# Editing a minibinder against a Vibrio exonuclease domain protein

The starting design is a 67-residue minibinder that the model cannot place with confidence on its target, an exonuclease domain-containing protein from Vibrio. Every structure and binding outcome here is computed, not measured.

Target sequence: MVIIDIEASGLGVNSFPIEIAWKDPNTNEYESFLIDPTSVDYWDDWDHNAACVHGISFEELALNGIHPIEAAQRLNSQLCGSIAYSDGFGTDTMWLSVLYEAVGIEPTFELRCLYTYMVNNKLSVPLFKSQMLSSKTPHRALPDVEKIVESANISLGVLWASHCEWDLGI

Starting binder: GEKKKKLIAEAEKLLEEYFKDMADYYKKNGGNASWLDQAAIFKKFLRKVEKVSKDLGYPFDYKHFKN

Modelled complex:
Amino acid sequence: MVIIDIEASGLGVNSFPIEIAWKDPNTNEYESFLIDPTSVDYWDDWDHNAACVHGISFEELALNGIHPIEAAQRLNSQLCGSIAYSDGFGTDTMWLSVLYEAVGIEPTFELRCLYTYMVNNKLSVPLFKSQMLSSKTPHRALPDVEKIVESANISLGVLWASHCEWDLGI
Amino acid sequence: GEKKKKLIAEAEKLLEEYFKDMADYYKKNGGNASWLDQAAIFKKFLRKVEKVSKDLGYPFDYKHFKN
């Protein structure tokens, strides 16, 4: 299982993903990449206020981002048969669907809500949210994932010291 | 101010509708759920929030729902 986070061009219905990161909270294996939007001509909804928050220029995406096809294929290879958990399930589902629709391939992994996972496993969502609010959100995909993992581990560590793992998807 | 409070109140009502739509979707589709279909339901919610935000003249930051 992994924690996933996505940065986007904006917050509207026409926004597109620009950065994706995931981390396995049990192995500490991780991935992070930028996505070059220039190969998809209708990916043009650029929100300057969002850019001020995440600090990534359109030029950096064009220069350093990977092709959307490569992004989707990498996720499919790395996460095949796994479950990715998101703390922003609605928006992250939307942004992943925008990626996969542009590429025209099917995902090989599941996306689920982190809060639903916490409730079903009797973890304290209030404690997790309290930990999330205790420091600044970096607004970049990998640092945000790491903050989520740390906040969840603190919630787990109080109650689940005897449980040795997050759901590994085995 | 008052515009922000009204937008938040309307967005919360729309969020409740979204959760109901998702619950109905899962009841109907169970083990055949796709996150592409779920994205469509979320986009419907988001367009409604954007319309309320536009009508009120106050921008909405839906990343608020991550907290």

Round 1. Model output for the binder edits Leu15 to Tyr and Phe19 to Lys: improved binding. Both sit in the first helix, and neither new side chain touches the target consistently, so the contacts don't explain the gain. The pair becomes the running best.

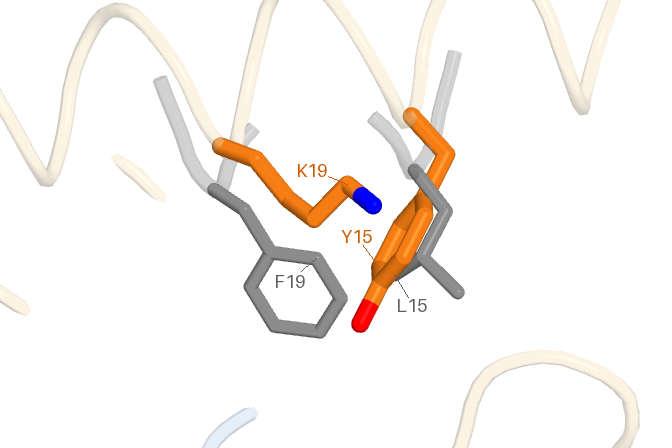
Leu15 to Tyr and Phe19 to Lys, with old side chains gray and new ones orange; target residues, blue in close-ups, are too distant to appear. Here and below, any dashes link polar atoms that lie close in one sampled model; the text goes by what most predictions agree on, which may be fewer bonds.

Round 2. When Lys43 to Leu and Asp61 to Trp are introduced, the predicted complex is much weaker, with no reliable placement. Lys43, in the second helix, had rested on the target's Met94, hydrogen-bonded to Ser97 and formed a salt bridge with Glu101. Leucine can make neither polar link. Asp61, in a loop, only grazed the target's Leu11.

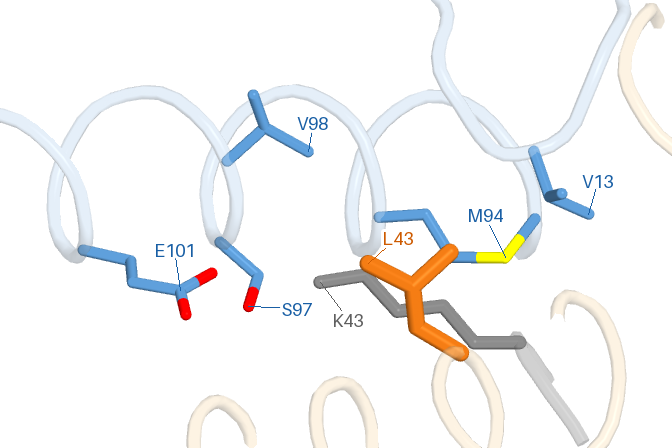
Lys43 to Leu, with target Val13, Met94, Ser97, Val98 and Glu101.

Round 3. If you change Phe42 to Tyr, predicted binding goes up sharply. Both rings lie against the target's Gly90, Thr91 and Met94, so the added hydroxyl has no evident new partner. Elsewhere, binder Tyr62 reaches target Gly12, while binder Glu50 and Lys63 lose contacts, perhaps reflecting a small change in seating. The edit is kept.

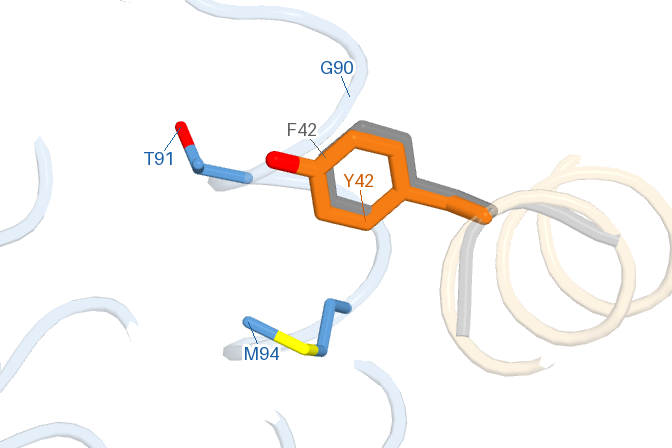
Phe42 to Tyr, with target Gly90, Thr91 and Met94.

Round 4. Basically, Ala39 to Phe and Leu46 to Met push predicted binding far downward, leaving the pose uncertain. Both are in the second helix, where Ala39 had met the target's Thr93 and Leu46 its Val13 and Met94. A ring may not fit where a methyl group sat, though the methionine could also contribute.

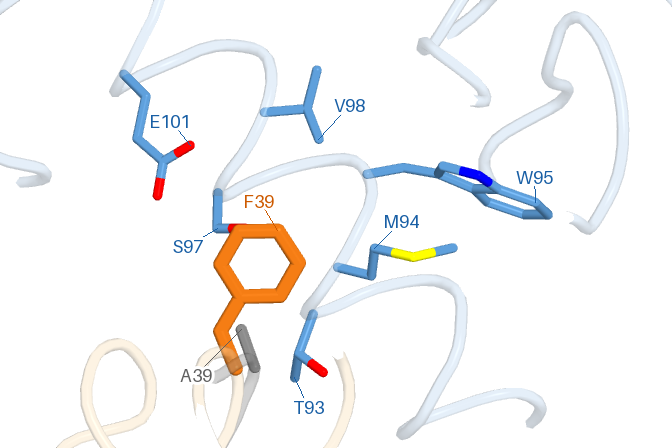
Ala39 to Phe, laid onto the earlier pose, with target Thr93, Met94, Trp95, Ser97, Val98 and Glu101.

Round 5. In comparison to the running best, the binder carrying Arg47 to His and Tyr62 to Asp shows a large loss of predicted affinity and cannot be confidently placed. Arg47 had leaned on the target's Val13, and Tyr62 on Leu11 and Gly12. A short, charged aspartate is probably poor cover for that nonpolar loop.

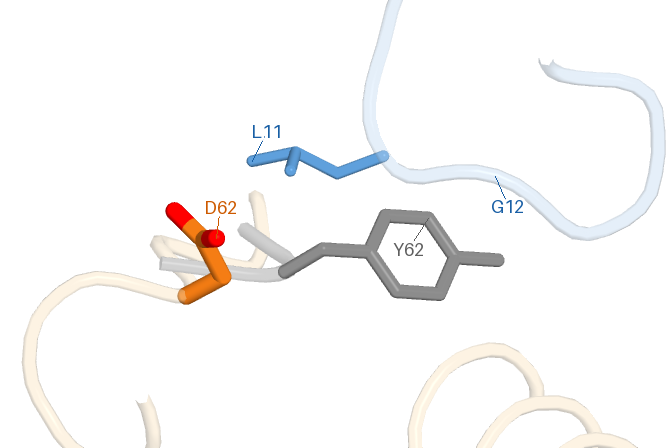
Tyr62 to Asp, with target Leu11 and Gly12.

Round 6. Put simply, Lys43 to Leu and Lys63 to Arg make this binder stick much less tightly in the model. Leu43 still touches the target's Met94 but gives up the links to Ser97 and Glu101, while Arg63 settles against target Leu11. This second setback with Leu43 suggests that lysine's charged tip matters, though neither round isolates it.

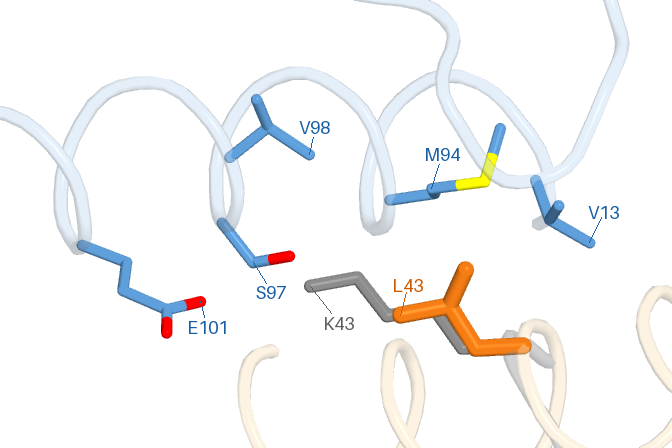
Lys43 to Leu, with target Val13, Met94, Ser97, Val98 and Glu101.

Round 7. Model output for Trp35 to Thr and Lys66 to Ser: impaired binding. Trp35, in the second helix, had spread across the target's Thr93, Leu96, Ser97, Pro107, Glu110 and Leu111, and hydrogen-bonded to the Phe109 backbone. Threonine reaches only Leu96 and Ser97, while Ser66 lets go of target Leu11. Lost coverage is a plausible cause.

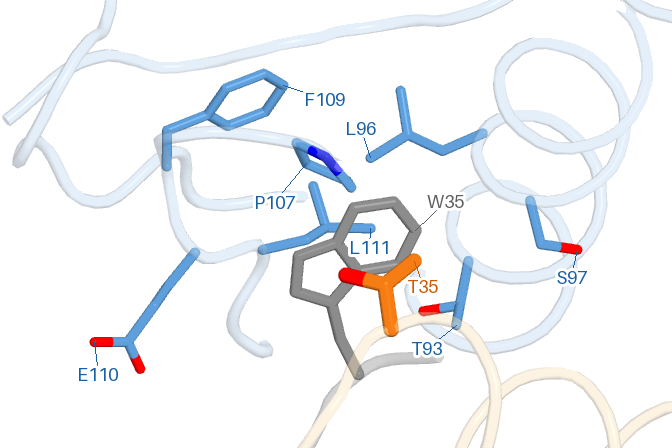
Trp35 to Thr, with target Thr93, Leu96, Ser97, Pro107, Phe109, Glu110 and Leu111.

Round 8. When Ala39 to Gly and Leu46 to Asp are introduced, the modelled complex is far weaker and has no dependable pose. Glycine removes the methyl that met the target's Thr93 and tends to loosen helices. Aspartate brings charge to the greasy Val13 and Met94 patch. Either could be costly.

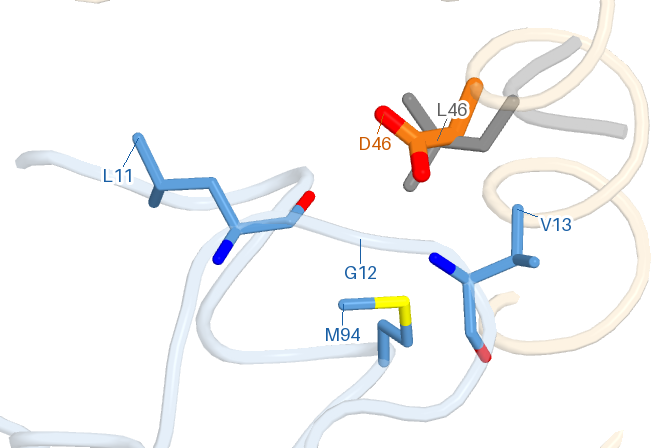
Leu46 to Asp, with target Leu11, Gly12, Val13 and Met94.

Round 9. If you change Leu36 to Ala and Leu46 to Gln, predicted binding goes down. Leu36 had lain against the target's Ser97 and Pro107, whereas alanine just brushes Ser97. Gln46 keeps target Val13 and hydrogen-bonds to the Leu11 backbone, but leaves Met94. The new bond apparently cannot repay the lost packing.

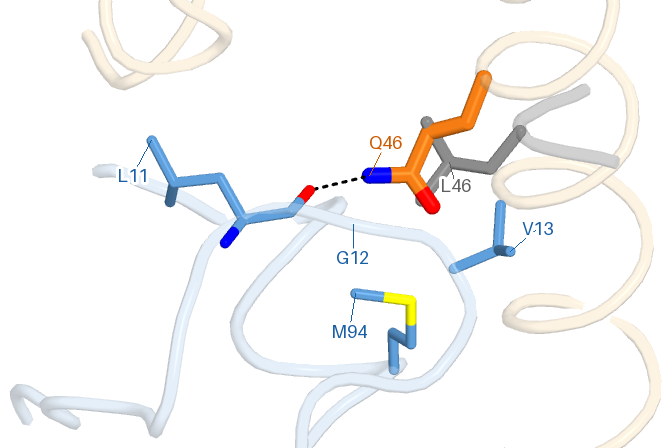
Leu46 to Gln, with target Leu11, Gly12, Val13 and Met94.

Round 10. Basically, Leu46 to Arg and Arg47 to Glu push predicted binding downward. Arg46 also bonds to the target's Leu11 backbone, retaining Met94 but losing Val13, which Glu47 hardly reaches. Binder Tyr62 comes off target Leu11 and Gly12 too, so a looser hold on this loop may explain the drop.

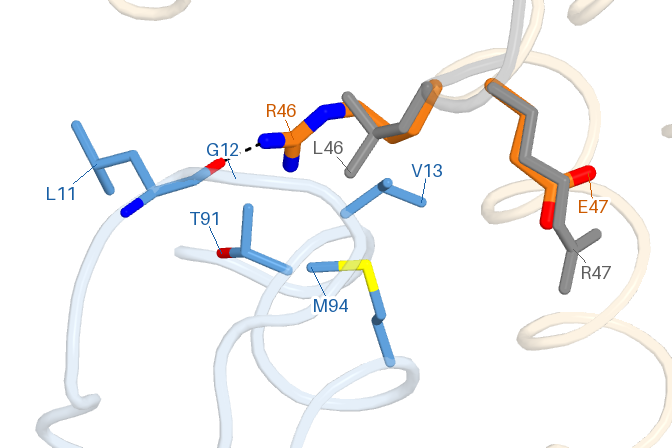
Leu46 to Arg and Arg47 to Glu, with target Leu11, Gly12, Val13, Thr91 and Met94.

Round 11. Against the running best, the binder carrying Leu36 to Asn and Ala39 to Trp shows a steep loss of predicted affinity, and its placement becomes unclear. Asparagine replaces a nonpolar contact with the target's Ser97 and Pro107, and tryptophan probably crowds the helix around Thr93.

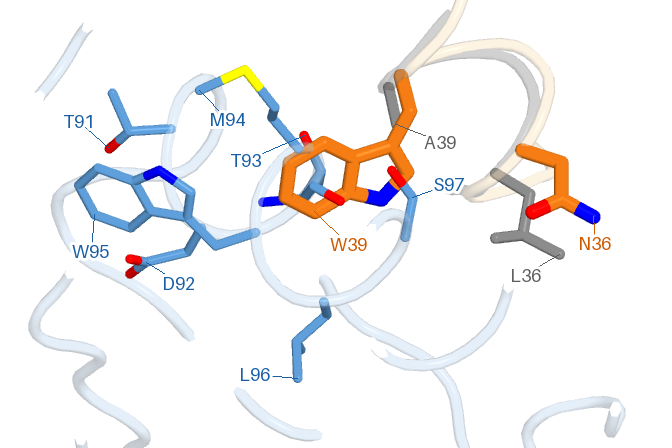
Ala39 to Trp and Leu36 to Asn, laid onto the earlier pose, with target Thr91 through Ser97.

Round 12. Put simply, Leu46 to Phe and Lys63 to Arg make the modelled binder stick less tightly. Phe46 keeps the target's Val13 and Met94 and adds Leu11 and Gly12, while Arg63 skims Val53 and His139. Binder Tyr62 loses target Gly12, but the contacts offer no clear explanation. Touching more residues need not mean fitting better.

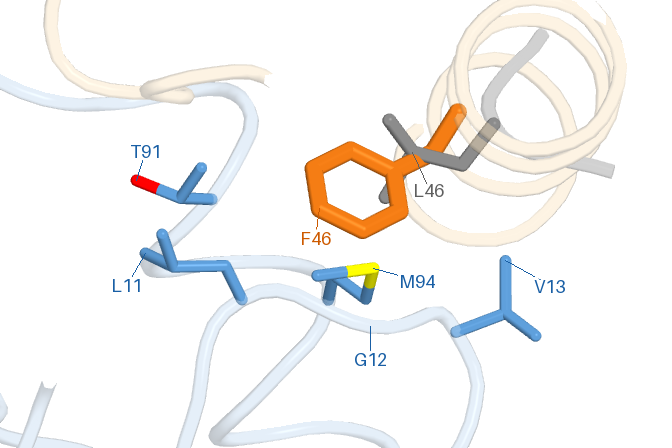
Leu46 to Phe, with target Leu11, Gly12, Val13, Thr91 and Met94.

Round 13. Model output for Trp35 to Leu and Tyr58 to Glu: improved binding. Leu35 keeps the target's Thr93, Leu96, Ser97 and Pro107 and adds Tyr100, giving up Glu110, Leu111 and the backbone hydrogen bond. Position 58, in a loop, makes no lasting contact before or after. Binder Tyr18, Lys19 and Met22 now meet target Ile170, perhaps because the smaller leucine lets the binder settle differently. Both edits enter the running best.

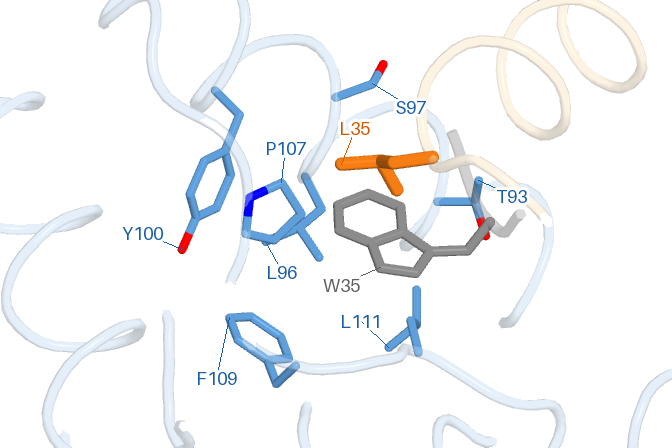
Trp35 to Leu, with target Thr93, Leu96, Ser97, Tyr100, Pro107, Phe109 and Leu111.

Round 14. When Lys19 to Arg and Tyr62 to Phe are introduced, the predicted complex is weaker. Position 19 still touches the target's Ile170, and position 62 its Leu11. The unchanged contacts leave the cost of these conservative swaps unexplained.

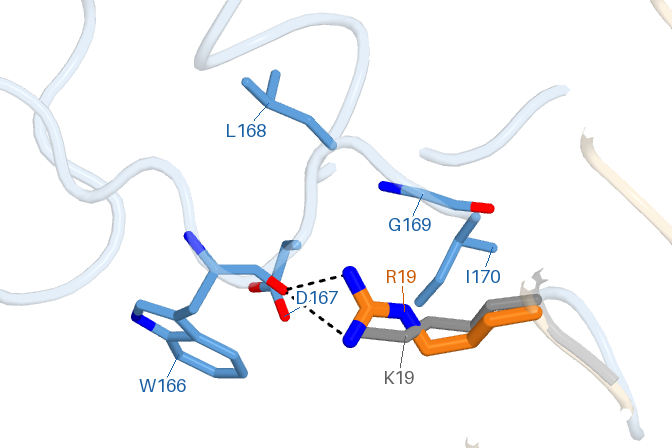
Lys19 to Arg, with target Trp166, Asp167, Leu168, Gly169 and Ile170.

Round 15. If you change Tyr26 to Phe and Leu35 to Gly, computed binding falls steeply and no trustworthy pose remains. Tyr26, in the first helix, had rested on the target's Leu168 and Gly169. It loses only a hydroxyl, whereas position 35 loses its whole side chain, making the uncovered patch around target Leu96 a likely contributor.

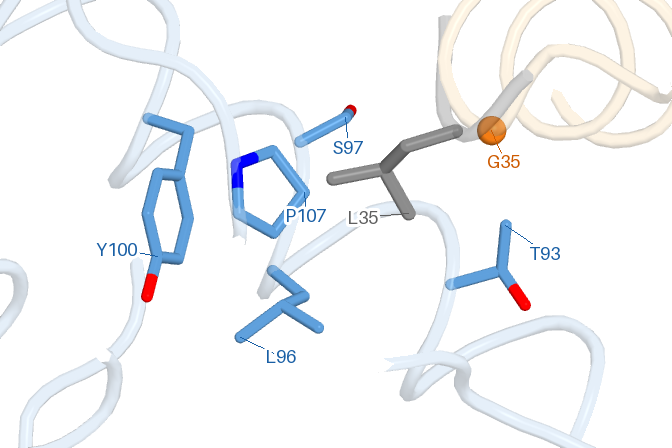
Leu35 to Gly, laid onto the earlier pose, with target Thr93, Leu96, Ser97, Tyr100 and Pro107.

Round 16. Basically, Met22 to Ser and Tyr42 to Leu push predicted binding far downward, and the model cannot settle on a placement. Serine offers little nonpolar surface to the target's Ile170, and leucine lacks the flat ring that lay over Gly90, Thr91 and Met94. Both helices may lose their footing.

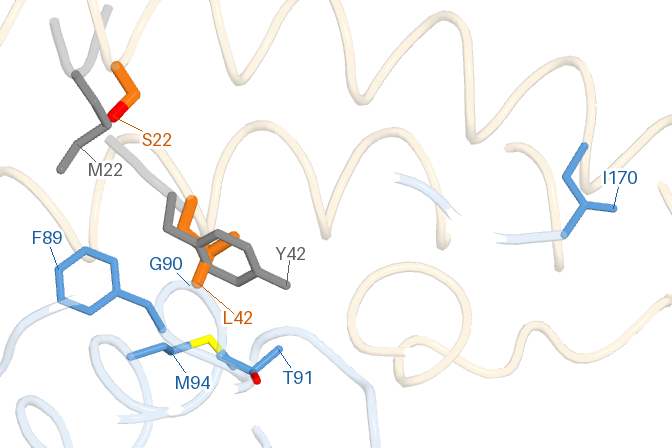
Tyr42 to Leu and Met22 to Ser, with target Phe89, Gly90, Thr91, Met94 and Ile170.

Round 17. In comparison to the running best, the binder carrying Tyr42 to Phe and Tyr62 to Leu shows essentially no change in predicted affinity. Phe42 keeps the target's Gly90, Thr91 and Met94, and Leu62 keeps Leu11. Despite round 3, the hydroxyl at 42 seems dispensable here, unless Leu62 offsets its loss. The running best stands.

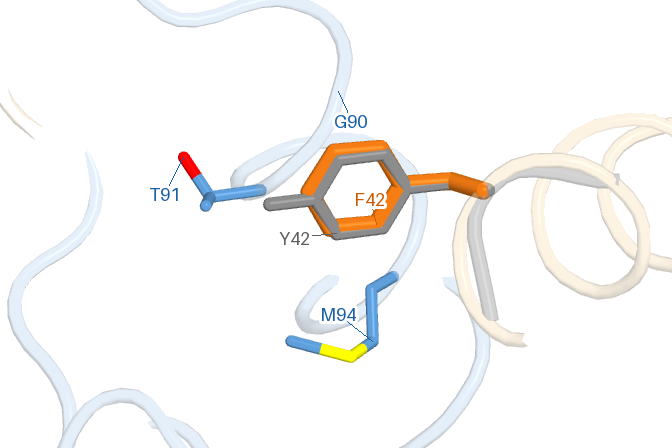
Tyr42 to Phe, with target Gly90, Thr91 and Met94.

Round 18. Put simply, Tyr18 to Gly and Gly30 to Ile make this binder stick far less tightly in the model. Position 18 loses the target's Ile170, and loop position 30 its faint touch on Leu168. The pose shifts, taking binder Lys19 and Met22 from target Ile170 to Phe89 and pulling binder Tyr26 off target Leu168. Either edit could have unseated the first helix.

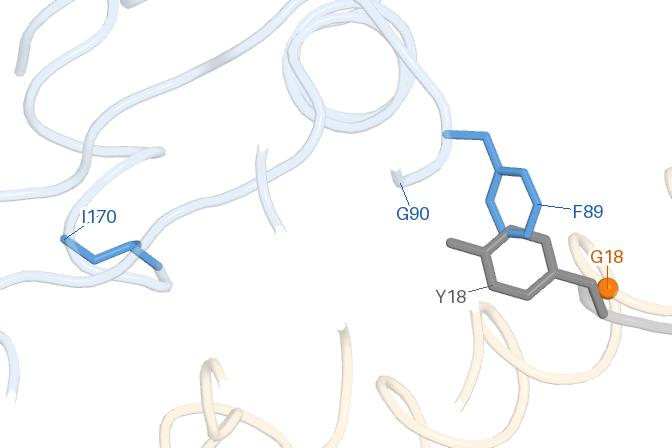
Tyr18 to Gly, with target Phe89, Gly90 and Ile170.

Round 19. Model output for Tyr26 to Phe and Tyr42 to Asn: severely impaired binding, without a credible pose. A small polar asparagine probably cannot replace the ring on the target's Gly90, Thr91 and Met94. However, Phe26 also featured in round 15, so the change beside target Leu168 and Gly169 may matter too.

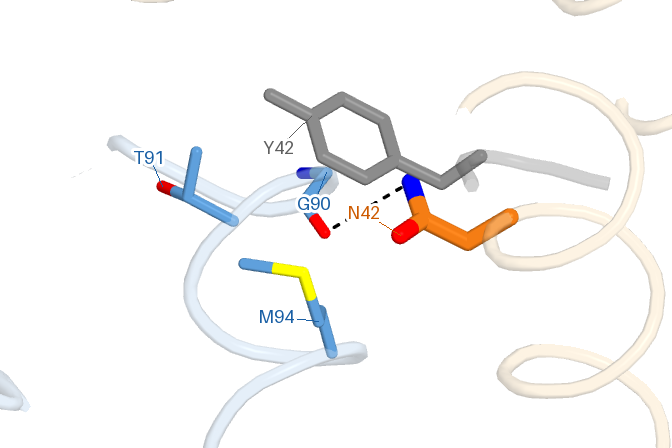
Tyr42 to Asn, with target Gly90, Thr91 and Met94.

The best design overall comes from round 13 and carries Leu15 to Tyr, Phe19 to Lys, Trp35 to Leu, Phe42 to Tyr and Tyr58 to Glu. It has a confidently modelled interface and far better predicted binding than the start.

Final binder: GEKKKKLIAEAEKLYEEYKKDMADYYKKNGGNASLLDQAAIYKKFLRKVEKVSKDLGEPFDYKHFKN

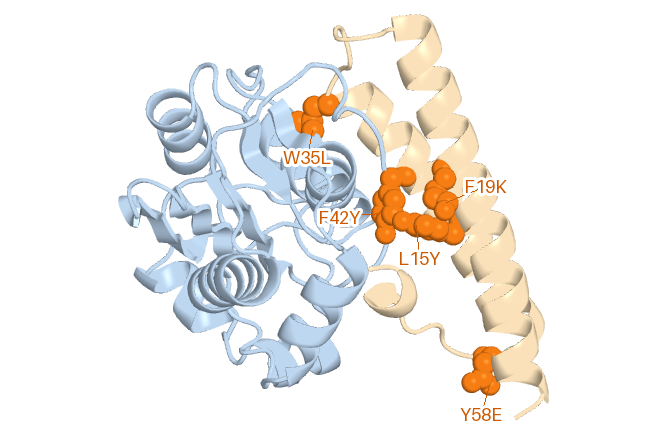
The final complex, with the target pale blue, the binder pale orange and side chains that differ from the start as orange spheres.

The predictions favor a largely nonpolar face on the binder's second helix, though paired edits make most single-position preferences tentative. That face has leucine at 35 by the target's Leu96, Tyr100 and Pro107, a small alanine at 39 against Thr93, an aromatic ring at 42 over Gly90, Thr91 and Met94, and leucine at 46 across Val13 and Met94. Lysine is favored over leucine at 43, although its final contact is only with target Met94.

Around this core, binder Tyr18, Lys19, Met22 and Tyr26 cover the target's Leu168 to Ile170, and tyrosine or possibly leucine at 62 meets target Leu11. Binder Glu50 hydrogen-bonds to the target's Val13 backbone, and the backbone of binder Asn67 to target Lys129. The predictions argue against bulk at 39, polar or charged groups at 46, losing the ring at 42, and glycine at the helix contact positions 18, 35 and 39.